User: The target is a bacterial DUF86 domain-containing protein, and the binder is an antibody Fv.

Target: MELLQKLKLLEENISILENIKEHVKLEDITANKRYEWELRYGLFESIQIIIDVSCKVTSYYNLGNPKNYRECIELLGKFNYINASHIKKYISMIGLRNLLIHEYATIDSEKLYDFLNSIDDFKNFIEEIRSNI

Starting design: VH: EVQLQESGPSLVKPSQTLSLTCSVTGDSITNNKLSWIRKFPGNKLEYMGYIRSPRNIIYHPSLKSRISITRDTSKNQYYLQLNSVTTEDTATYYCARAALDYWGQGTSVTVSS VL: DIVLTQSPATLSVTPGDSVSLSCRASQSAFSLLHWYQQKSHESPRLLIKYASTLESGIPSRFSGSGSGTDFTLSINSVETEDFGMYFCQQFWEYPWTFGGGTKLEIK

In silico complex, binder last:
């Protein structure tokens, strides 16, 4: 139940992010702070959901004793809950999440806009988790 | 190449227990999910449940009181047990892996006196 | 349970026609929907995963679209090997459920 609620939020975020990718251009992001806020929060929340789900699945099925977010994702790959070839991409999301929170002043609009390319990774994560639990 | 093969009796009497085996070759079953699906006469498909590990098993609610899905990792086999069968359990039974991306050939089971 | 309703029940076509098969869910399955093909005396074969992703080895004439409650499988220029049953299946919530199927047959 809690897992499905988190995946529902991620699906909703993906839909919003796809709408932004289709209808909002880079220059709109630089000219309109509201678009920047939508993009930042949508990306952050989507990544946070992936992290939360990864660690919750690891704990629920007793897959190991992860010491950090990275290890949660690695354990999912080890036990075939996600595609092992996608682990590096999912781990790189932790770096993006940290940039969004801790180094917000160093992210320019072009870099932020480029993170919309992560939408396919969000979709892959949902498919892999739900297909395997 | 991973292969799945169902085996078991083709005829079972009402009130008895249906027991089927899914044998897997080409991959270890230890960290993989296996589902059982059945197809009734008239082309209706029903997802019966899955096993991934002893602590990660799901059953269809309507079957929960009489179904058991188990495995033996040393034999690389999965098992389906369905108790107290009736003629309504007549179907072709399939095993399928994780994303239902590969299915066994299926085994036809008739429940009849 | 999420009930999947497929329409039409039977679709009669001539090879070369383009067709669309409908799958409607009683409540949202988001994009967590698969499409399968099953020919006589064969096991189901996964065609489309996650509503729109073509499975490896499946011809590009097959495509899927939709999300939420309305989903479509499209076949561009039907070939003779395409005749058979088509099923949709949701994997959003347990029990996972299948549609009643659409039979694609030669006119």
């Amino acid at each position: 139940m809690e897992l499905l609620q988190k995946l529902k939020l991620l699906e909703e975020n993906i839909s919003i992010l796809e709408n932004i990718k289709e209808h909002v251009k880079l220059e709109d992001i630089t000219a309109n702070k509201r678009y920047e806020w939508e993009l930042r929060y949508g990306l952050f929340e989507s990544i946070q959901i992936i992290i939360d789900v990864s660690c919750k699945v690891t704990s629920y099925y007793n897959l190991g004793n992860p010491k950090n977010y990275r290890e949660c994702i690695e354990l999912l790959g080890k036990f075939n809950y996600i595609n092992a070839s996608h682990i590096k991409k999912y781990i790189s999301m932790i770096g993006l999440r940290n940039l969004l929170i801790h180094e917000y002043a160093t992210i320019d609009s072009e870099k932020l806009y480029d993170f919309l390319n992560s939408i396919d990774d969000f979709k892959n994560f949902i498919e892999e988790i739900r297909s395997n639990i | 190449e991973v292969q799945l093969q169902e085996s078991g009796p083709s005829l079972v009497k009402p009130s008895q227990t249906l027991s089927l085996t899914c044998s897997v070759t080409g991959d270890s079953i230890t960290n993989n999910k296996l589902s059982w699906i059945r197809k009734f006469p008239g082309n209706k498909l029903e997802y019966m449940g899955y096993i991934r590990s002893p602590r990660n098993i799901i059953y269809h609610p309507s079957l929960k009181s009489r179904i058991s899905i188990t495995r033996d990792t040393s034999k690389n086999q999965y098992y389906l047990q369905l108790n107290s069968v009736t003629t309504e359990d007549t179907a072709t039974y399939y095993c399928a892996r994780a994303a239902l991306d590969y299915w066994g050939q299926g085994t036809s089971v008739t429940v009849s006196s | 349970d999420i009930v999947l309703t497929q329409s039409p029940a039977t679709l009669s076509v001539t090879p070369g026609d383009s067709v669309s098969l409908s799958c409607r869910a009683s409540q949202s399955a988001f994009s967590l929907l698969h499409w399968y093909q099953q020919k006589s005396h064969e096991s189901p074969r996964l065609l489309i995963k996650y509503a729109s992703t073509l499975e490896s080895g499946i011809p590009s004439r097959f495509s899927g679209s939709g999300s939420g409650t309305d989903f479509t499988l499209s076949i561009n220029s039907v070939e003779t090997e395409d005749f058979g049953m088509y099923f949709c299946q949701q994997f959003w919530e347990y029990p996972w459920t299948f549609g009643g199927g659409t039979k694609l047959e030669i006119k």

How does the antibody sit?

Expert: These structures are computed, and every effect on binding is a prediction from how a model judges the interface, not a measurement. Numbering is sequential along each chain, and residues not marked heavy or light are the target's.

The light chain covers two helical stretches, Leu4 to Glu11 and Lys123 to Ser131, with light Trp92 bridging them. The heavy chain meets Tyr61 and the helix-to-loop turn from Phe79 to Tyr81. Both chains reach the target's tail, which ends at Ile133.

User: What does heavy Y50R do?

Expert: It is predicted to be very harmful. In CDR-H2, the ring of heavy Tyr50 rests against Ile133, whereas with arginine the model cannot place the antibody reliably. A flexible, charged side chain is probably a poor partner for that hydrocarbon surface.

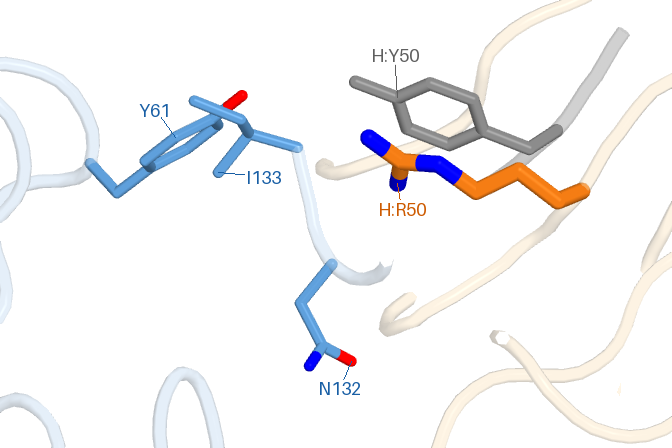
Heavy Y50R near Tyr61, Asn132 and Ile133, with the old side chain gray, the new one orange and target residues blue. Throughout, dashed lines are the polar contacts of just the one model drawn; the description keeps to bonds found in a majority of the models.

User: And the opposite charge, heavy Y50E?

Expert: This too is predicted to be very harmful, leaving the placement uncertain. Since both charges fare badly, the likely problem is losing the uncharged ring beside Ile133.

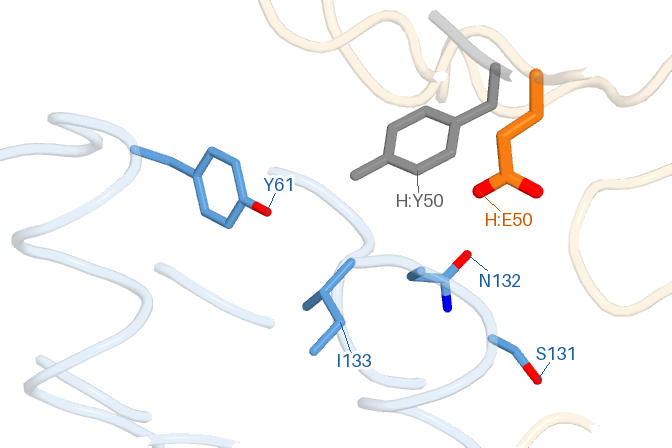
Heavy Y50E beside Tyr61, Ser131, Asn132 and Ile133.

User: What about heavy R52G?

Expert: The prediction is that it is severely harmful. Heavy Arg52, also in CDR-H2, hydrogen-bonds to Asn132 and the backbone of Phe79 and Asn80, while leaning on Tyr81. Glycine has no side chain to do any of this, and no dependable arrangement emerges.

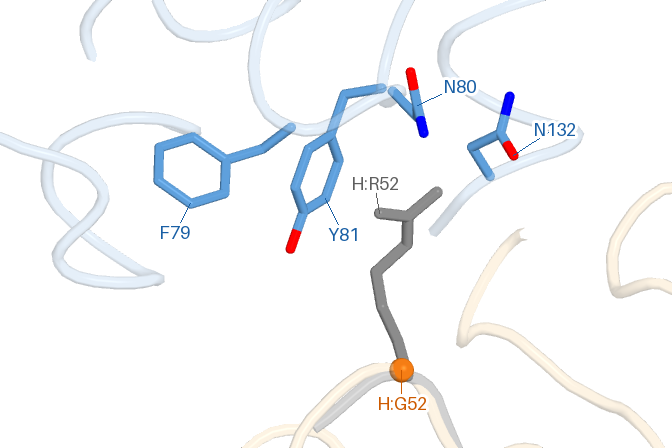
Heavy R52G overlaid on the template's pose, with Phe79, Asn80, Tyr81 and Asn132.

User: How does light Y94P fare?

Expert: It is predicted to be very harmful. Light Tyr94 in CDR-L3 lies against Arg130 and Ile133 and hydrogen-bonds to the Ile133 backbone. Proline lacks both the aromatic ring and the hydroxyl, which may be why the docking becomes unreliable.

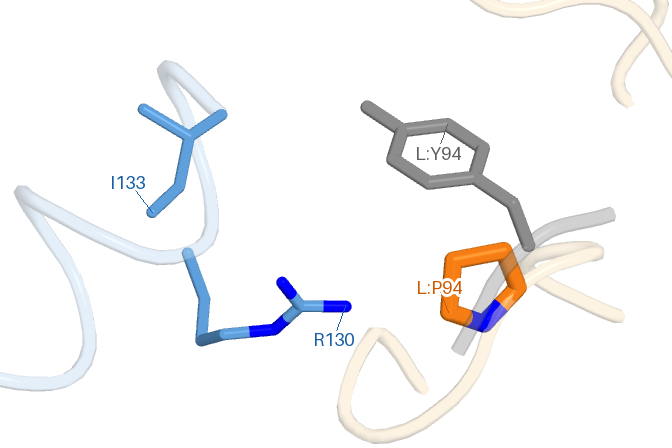
Light Y94P beside Arg130 and Ile133.

User: And next door, light E93P?

Expert: That is also predicted to be strongly harmful. Light Glu93 only grazes Arg130, so its contacts don't explain why the placement becomes doubtful. Proline may distort the backbone between light Trp92 and light Tyr94, which both hold the target.

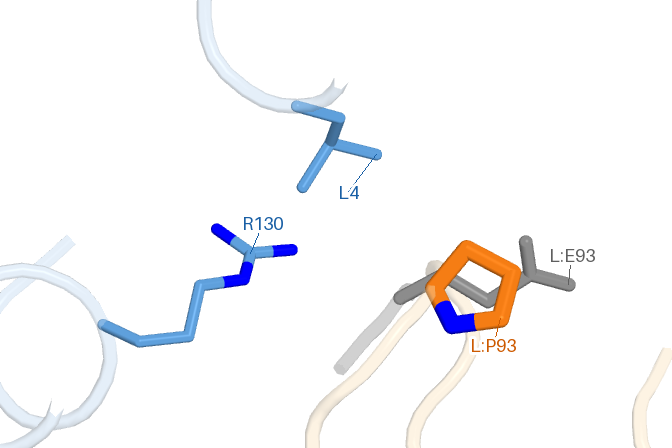
Light E93P overlaid on the template's pose, with Leu4 and Arg130.

User: What happens with heavy K33R?

Expert: The model predicts it to be harmful. Heavy Lys33 in CDR-H1 hydrogen-bonds to the Ser131 backbone and touches Asn132. Arginine keeps the bond but rests against Ser131 instead of Asn132. Heavy Asn31 gains hydrogen bonds to Lys78 and Asn80, yet the design is still worse, perhaps because arginine's broader tip fits the tail less well.

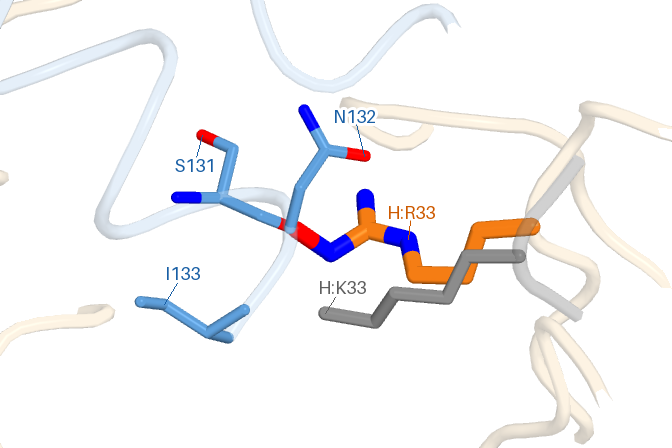
Heavy K33R beside Ser131, Asn132 and Ile133.

User: What about heavy R52S?

Expert: It is predicted to be very harmful, with no trustworthy pose. Serine can hydrogen-bond, but is probably too short to reach the Phe79 and Asn80 backbone as heavy Arg52 does.

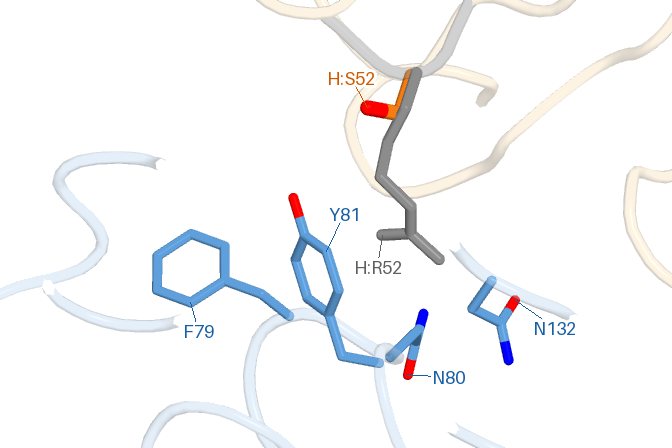
Heavy R52S overlaid on the template's pose, with Phe79, Asn80, Tyr81 and Asn132.

User: And light Y94F?

Expert: This edit is predicted to be severely harmful. Phenylalanine keeps the ring and drops only the hydroxyl, yet the model no longer settles on a placement. That suggests the tyrosine's hydrogen bond to the Ile133 backbone matters greatly.

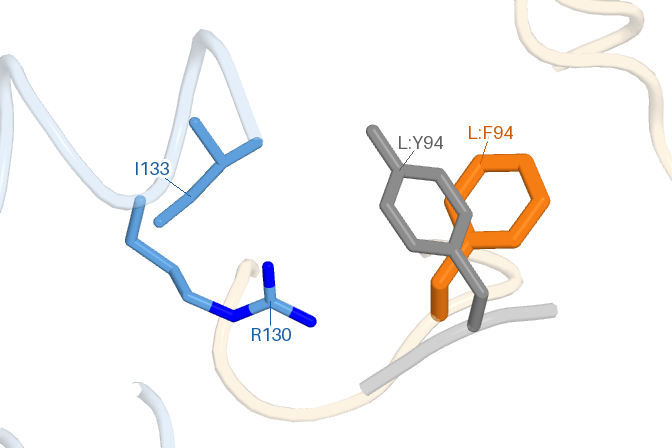
Light Y94F beside Arg130 and Ile133.

User: How about heavy K33S?

Expert: It is predicted to be very harmful, and the complex becomes uncertain. Serine has neither lysine's charge nor its length, so it presumably cannot reach the Ser131 backbone or cover Asn132.

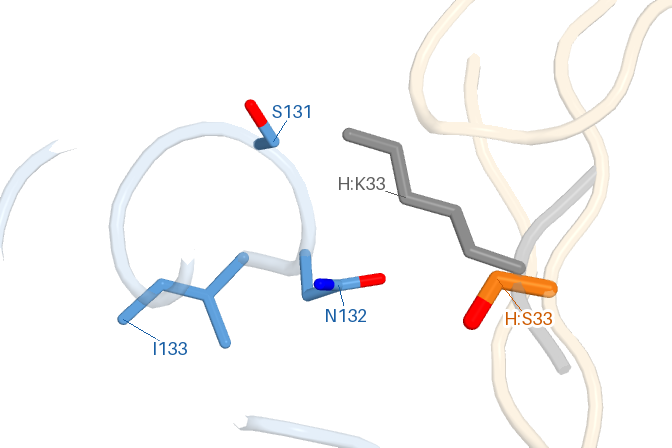
Heavy K33S overlaid on the template's pose, with Ser131, Asn132 and Ile133.

User: What does light Y94Q do?

Expert: It is predicted to be harmful, though less so than proline or phenylalanine. Glutamine just brushes Arg130 and Ile133, and the hydrogen bond is gone. New contacts from heavy Asn31 to Asn80 and heavy Arg52 to Asn132 don't compensate. A polar tip may be better tolerated here than none, but tyrosine supplies both polarity and a ring.

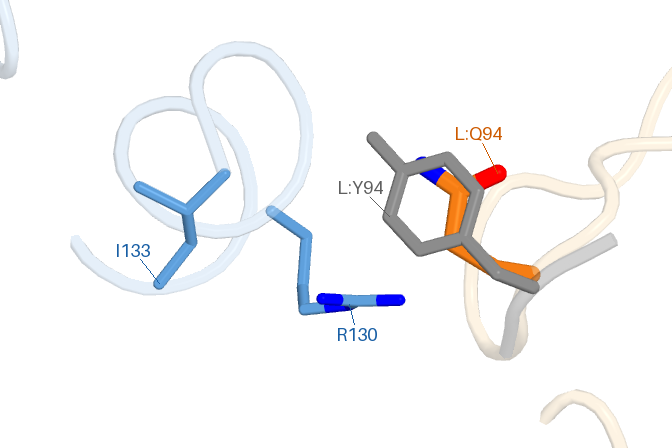
Light Y94Q beside Arg130 and Ile133.

User: And heavy R52W?

Expert: Tryptophan is predicted to be strongly harmful, giving no reliable docking. Bulk alone seems insufficient: a rigid, neutral ring is unlikely to reproduce arginine's hydrogen bonds to Phe79, Asn80 and Asn132.

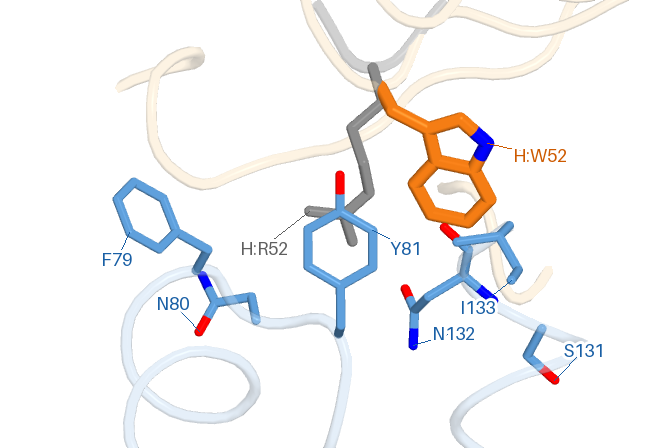
Heavy R52W overlaid on the template's pose, with Phe79, Asn80, Tyr81 and Ser131 to Ile133.

User: What about heavy R52K?

Expert: This one is predicted to be helpful, and the mutant becomes the template. Lysine keeps the bonds to the Phe79 and Asn80 backbone and the contact with Tyr81. It now touches Asn132 without a hydrogen bond, while heavy Asn56 gains one to that residue's backbone. A positive charge suits the carbonyl oxygens exposed at a helix end, and the slimmer tip may leave heavy Asn56 more room.

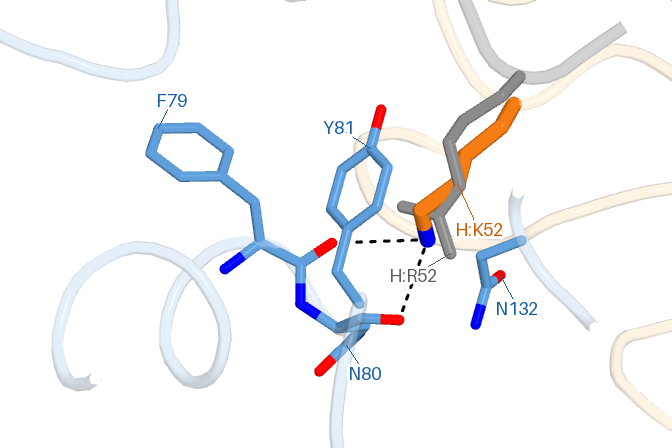
Heavy R52K beside Phe79, Asn80, Tyr81 and Asn132.

User: On that template, what does light F30L do?

Expert: It is predicted to be helpful and is carried forward alongside heavy R52K. At this CDR-L1 position, leucine lies against Lys8 and Glu11 just as phenylalanine does. Light Ser31 gains a hydrogen bond to Glu11, and light Trp92 now leans on Arg130. The smaller hydrophobic side chain may let these neighbors settle closer.

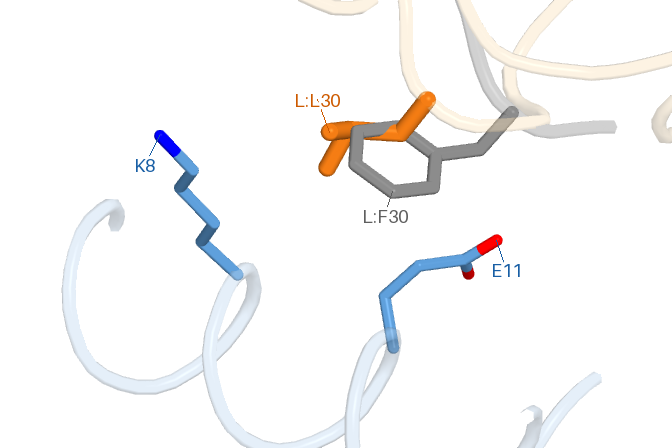
Light F30L beside Lys8 and Glu11.

User: What about light Y94F with those two edits in place?

Expert: Again it is predicted to be very harmful, with the placement in doubt. Seeing this in two backgrounds strengthens the inference that the hydroxyl anchors Ile133.

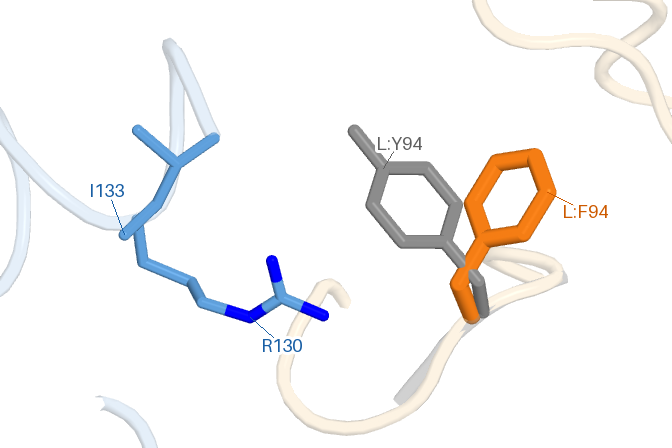
Light Y94F overlaid on the template's pose, with Arg130 and Ile133.

User: And heavy K52N?

Expert: The model predicts it to be severely harmful and finds no convincing arrangement. Asparagine can donate hydrogen bonds, but it is short and neutral. Only arginine and lysine have served here, so the Phe79 and Asn80 backbone seems to favor a long, positive side chain.

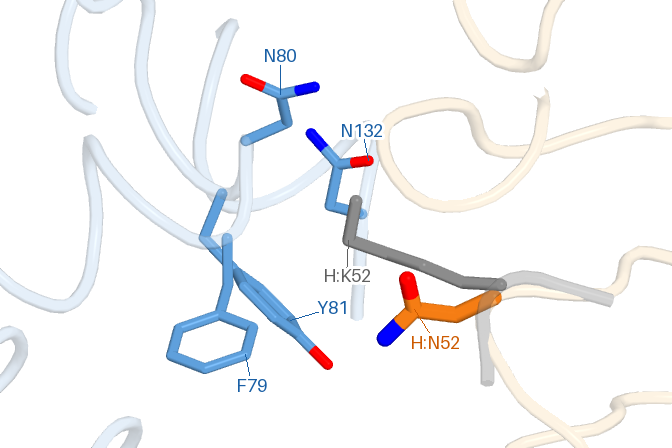
Heavy K52N overlaid on the template's pose, with Phe79, Asn80, Tyr81 and Asn132.

User: How does light Y50Q fare?

Expert: It is predicted to be helpful and joins the template. Light Tyr50 in CDR-L2 hydrogen-bonds to Glu11 and touches Lys123, Ile126 and Glu127. Glutamine gives up Glu11 and Ile126, stays against Lys123 and Glu127, and hydrogen-bonds to the Lys123 backbone. A flexible amide may suit this charged helix face better, especially with light Ser31 already engaging Glu11.

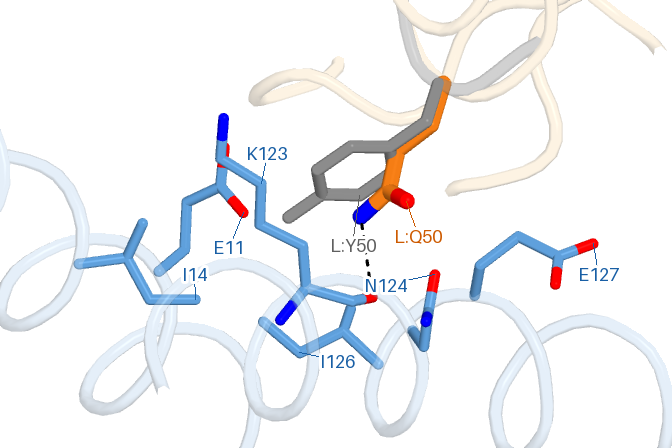
Light Y50Q beside Glu11, Ile14, Lys123, Asn124, Ile126 and Glu127.

User: Which design is best overall, and what does this target want?

Expert: The best combines heavy R52K with light F30L/Y50Q. It is predicted to be far better than the start, with a confidently modelled interface.

Final design: VH: EVQLQESGPSLVKPSQTLSLTCSVTGDSITNNKLSWIRKFPGNKLEYMGYIKSPRNIIYHPSLKSRISITRDTSKNQYYLQLNSVTTEDTATYYCARAALDYWGQGTSVTVSS VL: DIVLTQSPATLSVTPGDSVSLSCRASQSALSLLHWYQQKSHESPRLLIKQASTLESGIPSRFSGSGSGTDFTLSINSVETEDFGMYFCQQFWEYPWTFGGGTKLEIK

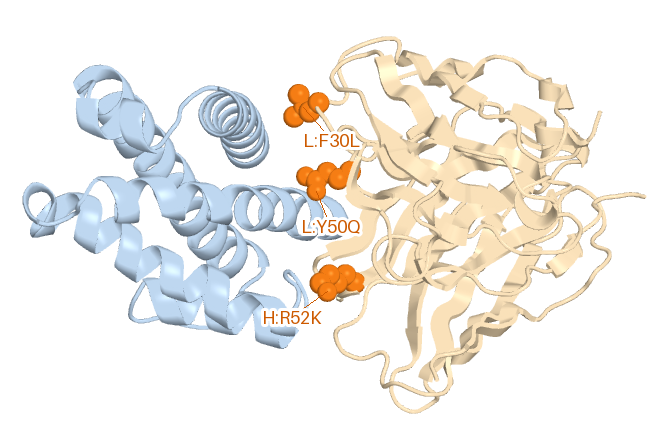
The whole final complex, with the target pale blue, the binder pale orange and the changed side chains as orange spheres.

The predictions favor side chains that reach the target's exposed backbone: lysine at heavy 52 for Phe79 and Asn80, lysine at heavy 33 for Ser131, tyrosine at light 94 for Ile133, and glutamine at light 50 for Lys123. They also favor keeping tyrosine at heavy 50, and a compact leucine at light 30 against Lys8 and Glu11. Light Trp92, never edited, spans Leu4, Leu7, Lys8 and Arg130.

They argue against charge at heavy 50, short side chains or tryptophan at heavy 52, serine or arginine at heavy 33, proline at light 93 or 94, and any loss of the light Tyr94 hydroxyl.